Substitutions in a minibinder against a GNAT family acetyltransferase

The target was a GNAT family acetyltransferase from Hyellaceae. Its site comprised a lysine-rich helix, the neighbouring strands and residues near both ends of the chain.

Target sequence: MSIQIRQAESFDADLVTALVHDAYYPYITRLGKPPGPMLENYQEVINKNYVYVIEEQGSVLGLIVLKIAHPTFLLDNIAVHPSHQNKGIGKILLKTAEKKAIESGFDTITLYTHEKMSENINLYTHIGYREIRRVHENGYDRVYMSKNLDLTSYKRK

Starting 68-residue minibinder: MKYPEFEDDELLELVKDEPYSEITDDGIVVEAEIFYDDDDYLLVWVSYRPKGESKAVAKFDIKIFPKN

Co-folded model of the target and the binder:
Amino acid sequence: MSIQIRQAESFDADLVTALVHDAYYPYITRLGKPPGPMLENYQEVINKNYVYVIEEQGSVLGLIVLKIAHPTFLLDNIAVHPSHQNKGIGKILLKTAEKKAIESGFDTITLYTHEKMSENINLYTHIGYREIRRVHENGYDRVYMSKNLDLTSYKRK
Amino acid sequence: MKYPEFEDDELLELVKDEPYSEITDDGIVVEAEIFYDDDDYLLVWVSYRPKGESKAVAKFDIKIFPKN
């Protein structure tokens, strides 16, 4: 039995949509409106971006959405299904995003979170992200953060 | 395009000491490496690209090895 990550395909759009809705539904009240990922068209997102899903036995447990917008490699969305939280899936997805950034020639990775998501800001700070700006955009109060990437490949001796 | 497949034990042996690379008879560059290793799991990156293409366009898979 294995868990793996693969690139999303068009047939994943409905499953991805449901996953995102389940993951972000609890935060509607905190933000006073649906979080931005709940409003996306996932067929279009999959077609226009690098989208990866983590799966186990055909079940999609989480996803990342990556946007390359020169000069920035952006982790645009990361979500873990509520039924599978606290299993290290979020860490695996973050490491995958960071590895993809290195493989794409970037030495930094950028993300954002809503300013009311203080637990996310604290988490990202703890793992080496630093705040680079705050902005009101698209109706959301966002905190952008970035991390310098270690371009040295992991080696185990 | 046809990608080589690896059994889990085979893949781990290939990458245990250093990153692995080969070019298939069909001209596909296959690269594999451990890119994350902690108490809970080990993550292996496997990538594929036609020879001459940039790593930026490579296809990849992640193999996840729980450590119990």
């Amino acid at each position: 039995m294995s868990i793996q990550i693969r690139q999303a395909e068009s047939f994943d759009a409905d499953l991805v949509t449901a996953l995102v809705h389940d993951a972000y539904y609890p935060y509607i009240t905190r933000l006073g409106k649906p979080p931005g990922p709940m409003l996306e068209n996932y067929q279009e997102v999959i077609n226009k971006n690098y989208v990866y899903v983590i799966e186990e036995q055909g079940s999609v447990l989480g996803l990342i959405v990556l946007k390359i917008a020169h000069p920035t490699f952006l982790l645009d969305n990361i979500a873990v299904h509520p039924s599978h939280q606290n299993k290290g899936i979020g860490k695996i997805l973050l490491k995958t995003a960071e590895k993809k950034a290195i493989e794409s020639g970037f030495d930094t990775i950028t993300l954002y979170t809503h300013e009311k998501m203080s637990e996310n800001i604290n988490l990202y700070t703890h793992i080496g992200y630093r705040e680079i700006r705050r902005v009101h955009e698209n109706g959301y109060d966002r905190v952008y953060m970035s991390k310098n990437l270690d371009l040295t490949s992991y080696k185990r001796k | 395009m046809k990608y080589p497949e690896f059994e889990d034990d085979e893949l781990l042996e290939l990458v245990k000491d250093e990153p692995y690379s080969e070019i298939t008879d069909d001209g596909i560059v296959v690269e594999a490496e451990i890119f994350y290793d902690d108490d809970d799991y080990l993550l292996v990156w496997v990538s594929y690209r036609p020879k001459g293409e940039s790593k930026a366009v490579a296809k990849f898979d992640i193999k996840i090895f729980p450590k119990n």

All structures and binding effects described here were computed, and would need experiments to confirm them.

Trial 1 combined K16D, D37W and A58D and was predicted to weaken binding. On binder strand 2, Asp37 gave up a salt bridge to target Arg156 for tryptophan packing. Binder loop residue Asp58 gained a salt bridge to target Lys100, while helix position 16 made no lasting contact. The new charge pair may not have repaid the lost one, but no substitution was isolated.

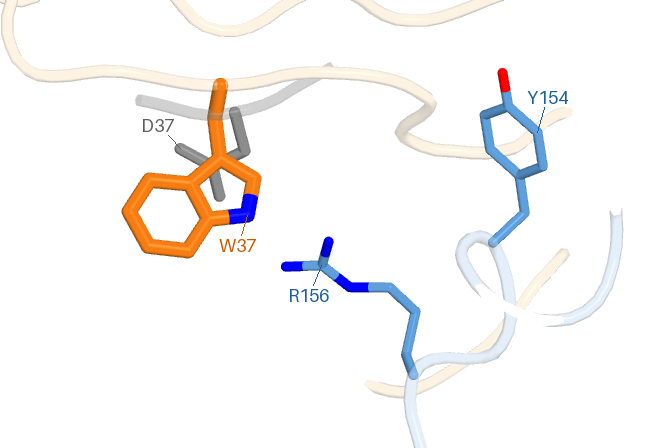
D37W beside target Tyr154 and Arg156, with the old side chain gray, the new one orange and target residues blue. Throughout, dashed lines are the polar contacts of just the one model drawn; a bond that most other predictions lack is treated as absent in the text.

In trial 2, Y36F was predicted to strengthen binding and became the running best. Either ring at this strand 2 position lay against target Lys91 and Lys95, suggesting that the hydroxyl was unnecessary for covering their hydrocarbon stems. Small packing gains and losses elsewhere did not clearly explain the improvement.

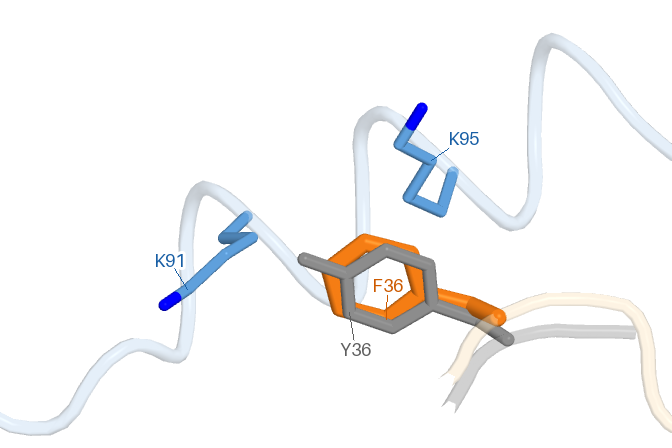
Y36F beside target Lys91 and Lys95.

Trial 3, L43Y, greatly weakened predicted binding. Leu43 on binder strand 3 had rested on target Ile92, and tyrosine reached Lys95 too. Backbone hydrogen bonds formed to target Ile3 and Ile5, but binder Phe36, Tyr41 and Ile64 lost packing against Lys91, Gly88 and Gln4, respectively. The larger ring probably shifted the surrounding interface.

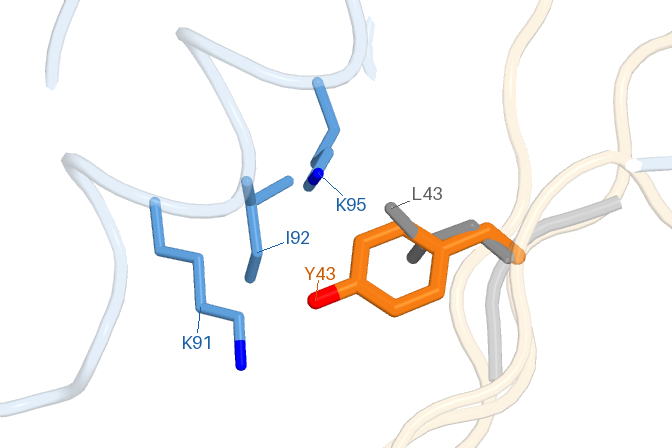
L43Y with target Lys91, Ile92 and Lys95.

Trial 4 paired E33Q with I34L on strand 2 and was predicted to weaken binding sharply. Binder Glu33 had formed a salt bridge with target Lys99, despite sitting near the like-charged Glu103, and binder Ile34 had touched target Tyr154. The variant could not be placed reliably; either the lost charge or the altered branching could have been responsible.

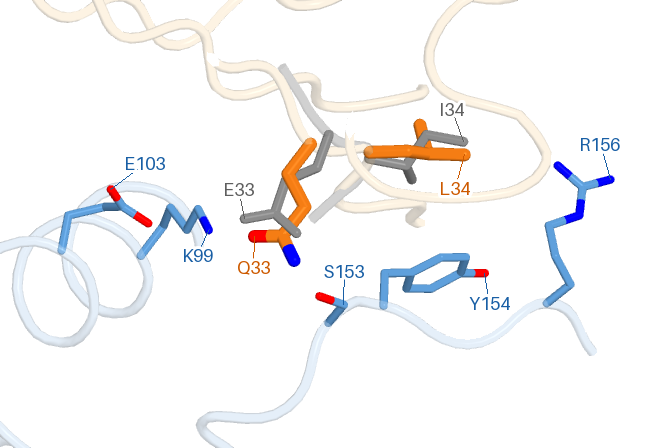
E33Q and I34L overlaid on the earlier pose, with target Lys99, Glu103 and Tyr154.

For trial 5, L43F, the prediction was much weaker binding. Leucine had fitted against target Ile92, whereas phenylalanine yielded no dependable complex. Taken with the tyrosine result, this pointed to aromatic bulk, more than the hydroxyl, as the difficulty.

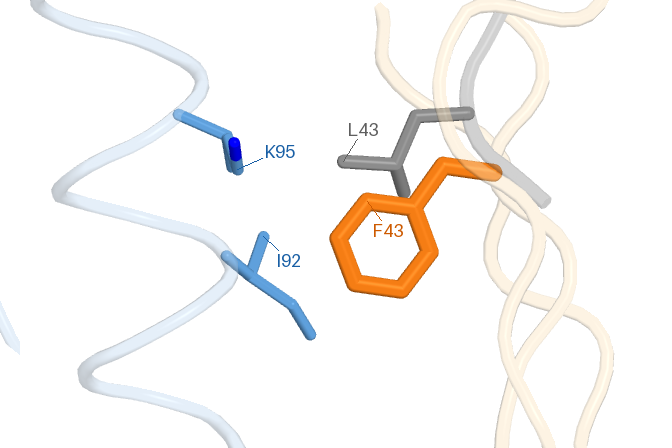
L43F beside target Ile92 and Lys95.

Trial 6 introduced I34E, which was predicted to weaken binding. Isoleucine's packing against target Tyr154 gave way to a glancing approach to Lys155, and binder Tyr41 lost contact with target Gly88. Glutamate apparently sacrificed a nonpolar contact without finding a firm charge partner.

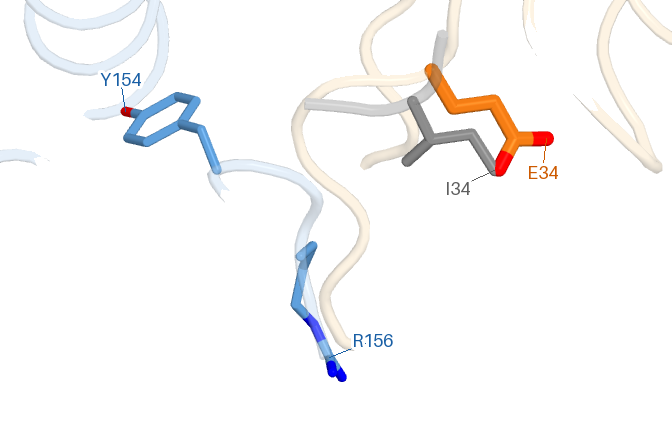
I34E near target Tyr154 and Arg156.

L43E, in trial 7, was predicted to weaken binding severely. No reliable arrangement emerged with glutamate in place of the leucine facing target Ile92. Although lysines were nearby, burying a carboxylate against isoleucine was probably costly.

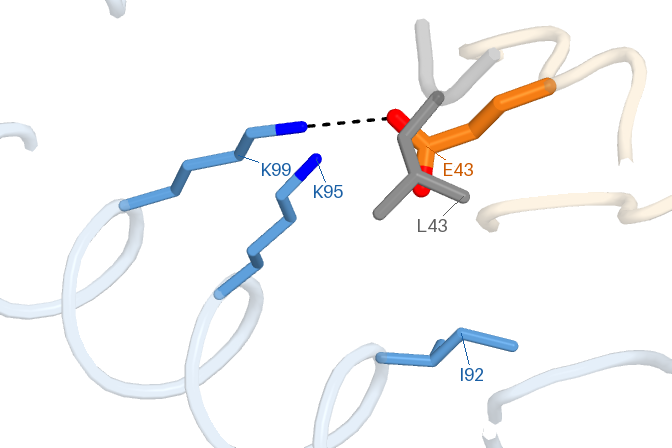
L43E with target Ile92, Lys95 and Lys99.

Trial 8 joined D38Q and A56H, and predicted binding weakened greatly. Asp38 on binder strand 2 had formed a salt bridge with target Lys91, while binder loop residue Ala56 had grazed target Lys100, Glu103 and Ser104. The variant's placement was uncertain, leaving charge loss and loop crowding as possible causes.

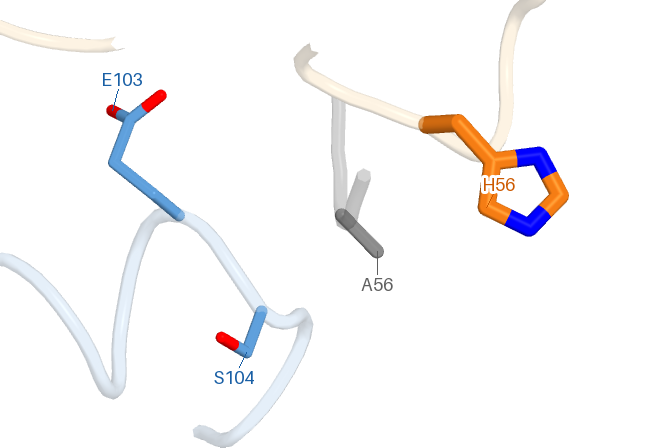
A56H overlaid on the earlier pose, beside target Glu103 and Ser104.

In trial 9, K16N, Y41H and F60Y together were predicted to weaken binding markedly. Binder position 16 lost a backbone hydrogen bond to target Arg156. On strand 3, His41 still met target Ile92 but lacked tyrosine's hydrogen bond to the Lys87 backbone and its packing against Gly88, plausibly through shorter reach. On strand 4, Tyr60 kept target Lys100 but lost Tyr52. Any of these losses could have contributed.

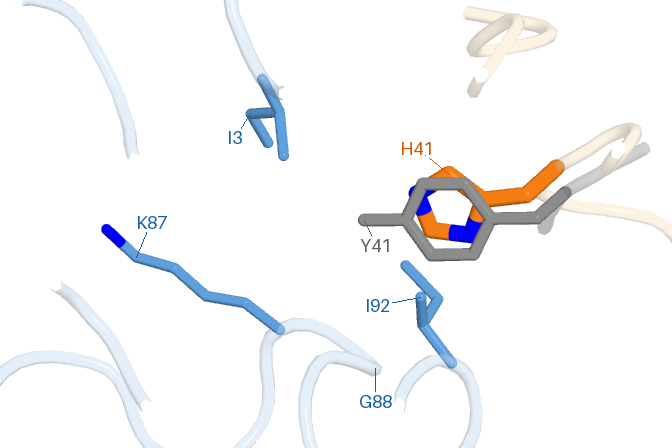
Y41H among target Ile3, Lys87, Gly88 and Ile92.

Trial 10, P19L with D37W, also gave a large predicted weakening. In the running best, Asp37 had packed against and hydrogen-bonded to target Tyr154, while loop residue Pro19 had only brushed target Ser153. The variant had no trustworthy docking. Both designs containing Trp37 thus fared poorly, although neither tested it alone.

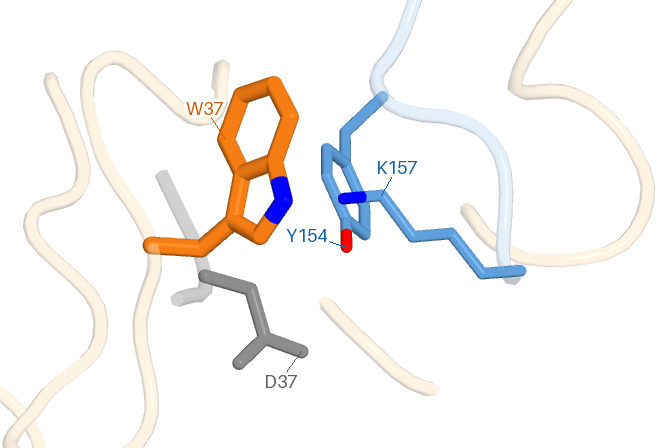
D37W overlaid on the earlier pose, near target Tyr154 and Lys157.

Trial 11 brought in F35D, I62T and I64M and was predicted to weaken binding greatly. Phe35 on binder strand 2 had covered target Lys95 and Lys99. On strand 4, Ile62 had met target Ile5 and Thr96, and Ile64 had met target Ile3, Gln4, Ile5 and Ile92. No convincing complex remained, perhaps because two nonpolar contact residues had turned polar at once.

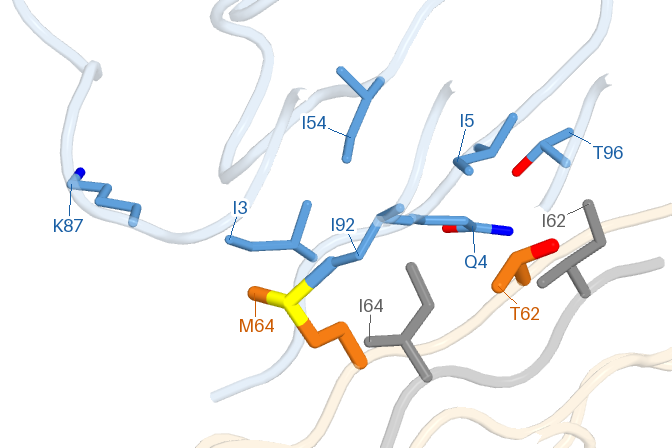
I64M and I62T with target Ile3, Gln4, Ile5, Ile92 and Thr96.

With F35D, K55H and I62Y, trial 12 was likewise predicted to weaken binding sharply. Binder loop residue Lys55 had scarcely reached target Glu103, so the loss of the Phe35 ring or the added bulk at position 62 seemed likelier causes. Without a reliable placement, these could not be distinguished.

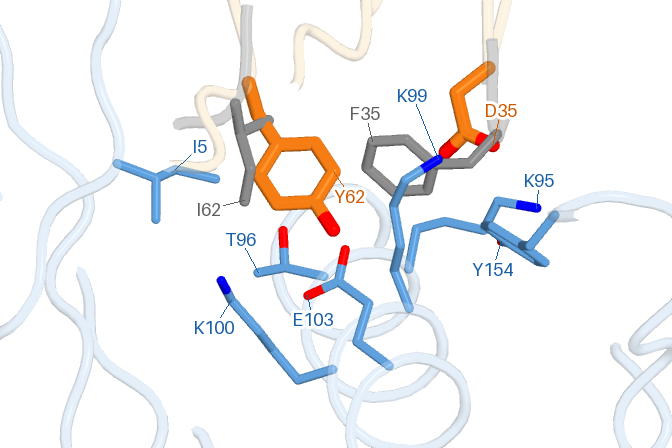
I62Y and F35D with target Ile5, Lys95, Thr96 and Lys99.

Trial 13 combined D9E, A58S and I62V and was predicted to strengthen binding, so all three joined Y36F in the running best. Binder Val62 retained packing against target Ile5 and Thr96 and added a backbone-to-backbone hydrogen bond with Ile5. Binder Phe35 and Phe60 both gained target Thr96, and Phe35 also reached Tyr154, though binder Tyr41 lost Gly88. The smaller valine may have let the strands settle closer. Its effect was not isolated, but Glu9 in the binder helix made no lasting contact and Ser58 only skimmed target Lys100.

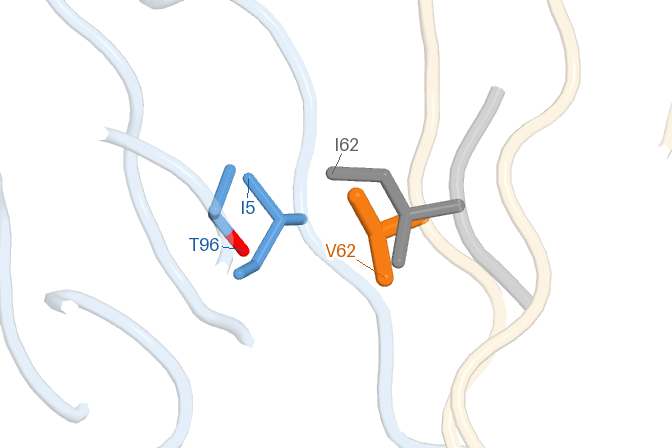
I62V beside target Ile5 and Thr96.

In trial 14, I34V and F60Y greatly weakened predicted binding. Binder position 34 lost a faint contact with target Tyr154. Binder Phe60 had nestled among target Tyr52, Thr96 and Lys100, whereas tyrosine merely grazed Tyr52 and Lys100. Backbone hydrogen bonds from binder Ala56 to target Lys100 and from binder Ile64 to target Ile3 also disappeared. The added hydroxyl may have fitted poorly, consistent with trial 9, although F60Y never appeared alone.

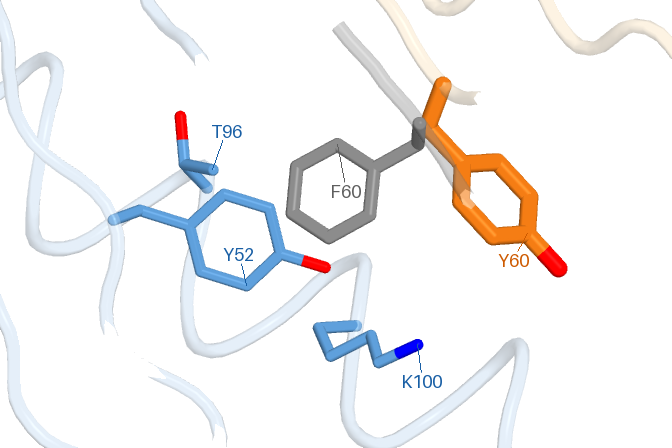
F60Y among target Tyr52, Thr96 and Lys100.

Trial 15, comprising F36Q, K55R and F60N, was predicted to weaken binding. Binder Gln36 kept target Lys95 but lost Lys91, which also lost its salt bridge to binder Asp40. Binder Arg55 lay against target Glu103 and Arg156, bringing two positive charges together. Binder Asn60 hydrogen-bonded to target Tyr52 and Lys100 but packed only against Tyr52, and binder Ala56 gained a backbone hydrogen bond to target Tyr50. The new polar contacts apparently did not offset the losses and repulsion.

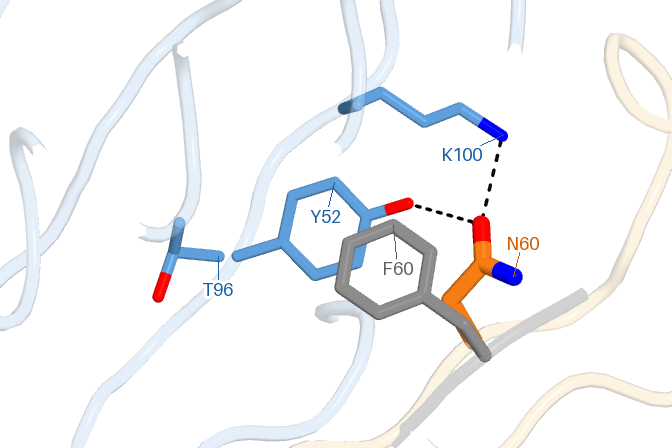
F60N among target Tyr52, Thr96 and Lys100.

Trial 16 paired D61N with K63R on strand 4 and was predicted to strengthen binding; both were kept. Binder position 61 remained lightly in touch with target Ile5 but left Arg6. Position 63 exchanged a hydrogen bond to target Gln4 for packing against Met1, and binder Asp40 lost its salt bridge to target Lys91. These contacts offered no clear explanation for the gain.

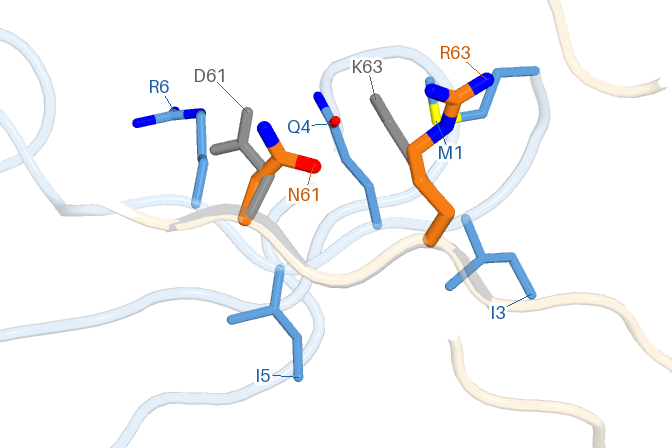
K63R and D61N along target Met1, Ile3, Gln4, Ile5 and Arg6.

The overall best design came from trial 16. It carried D9E, Y36F, A58S, D61N, I62V and K63R, and was predicted to bind far more strongly than the start.

Final sequence: MKYPEFEDEELLELVKDEPYSEITDDGIVVEAEIFFDDDDYLLVWVSYRPKGESKAVSKFNVRIFPKN

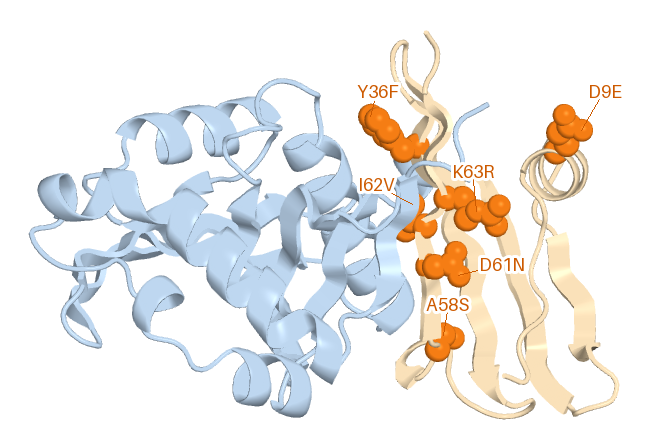
The final complex, with the target pale blue, the binder pale orange and side chains that differ from the start as orange spheres.

Overall, the predictions favored a binder sheet that covered the target helix with nonpolar side chains. Binder Phe35, Phe36, Phe60 and the unvaried Trp45 laid their rings against target Lys91, Lys95, Lys99 and Lys100, while acidic Glu33 and Asp38 paired with target Lys99 and Lys91. Against target Ile92, the clearest preference was for leucine at binder position 43, alongside Tyr41, which also reached the target backbone. Binder strand 4 did best with branched aliphatic Val62 and Ile64, their backbones hydrogen-bonded to target Ile5 and Ile3, and with Asn61 and Arg63 beside them.

The predictions disfavored aromatic or acidic residues at binder position 43 and glutamate at 34. Less certainly, because the substitutions came in groups, they argued against making the contact phenylalanines more polar, shortening Tyr41, neutralizing Glu33 or Asp38, and putting bulky rings at positions 37, 56 or 62.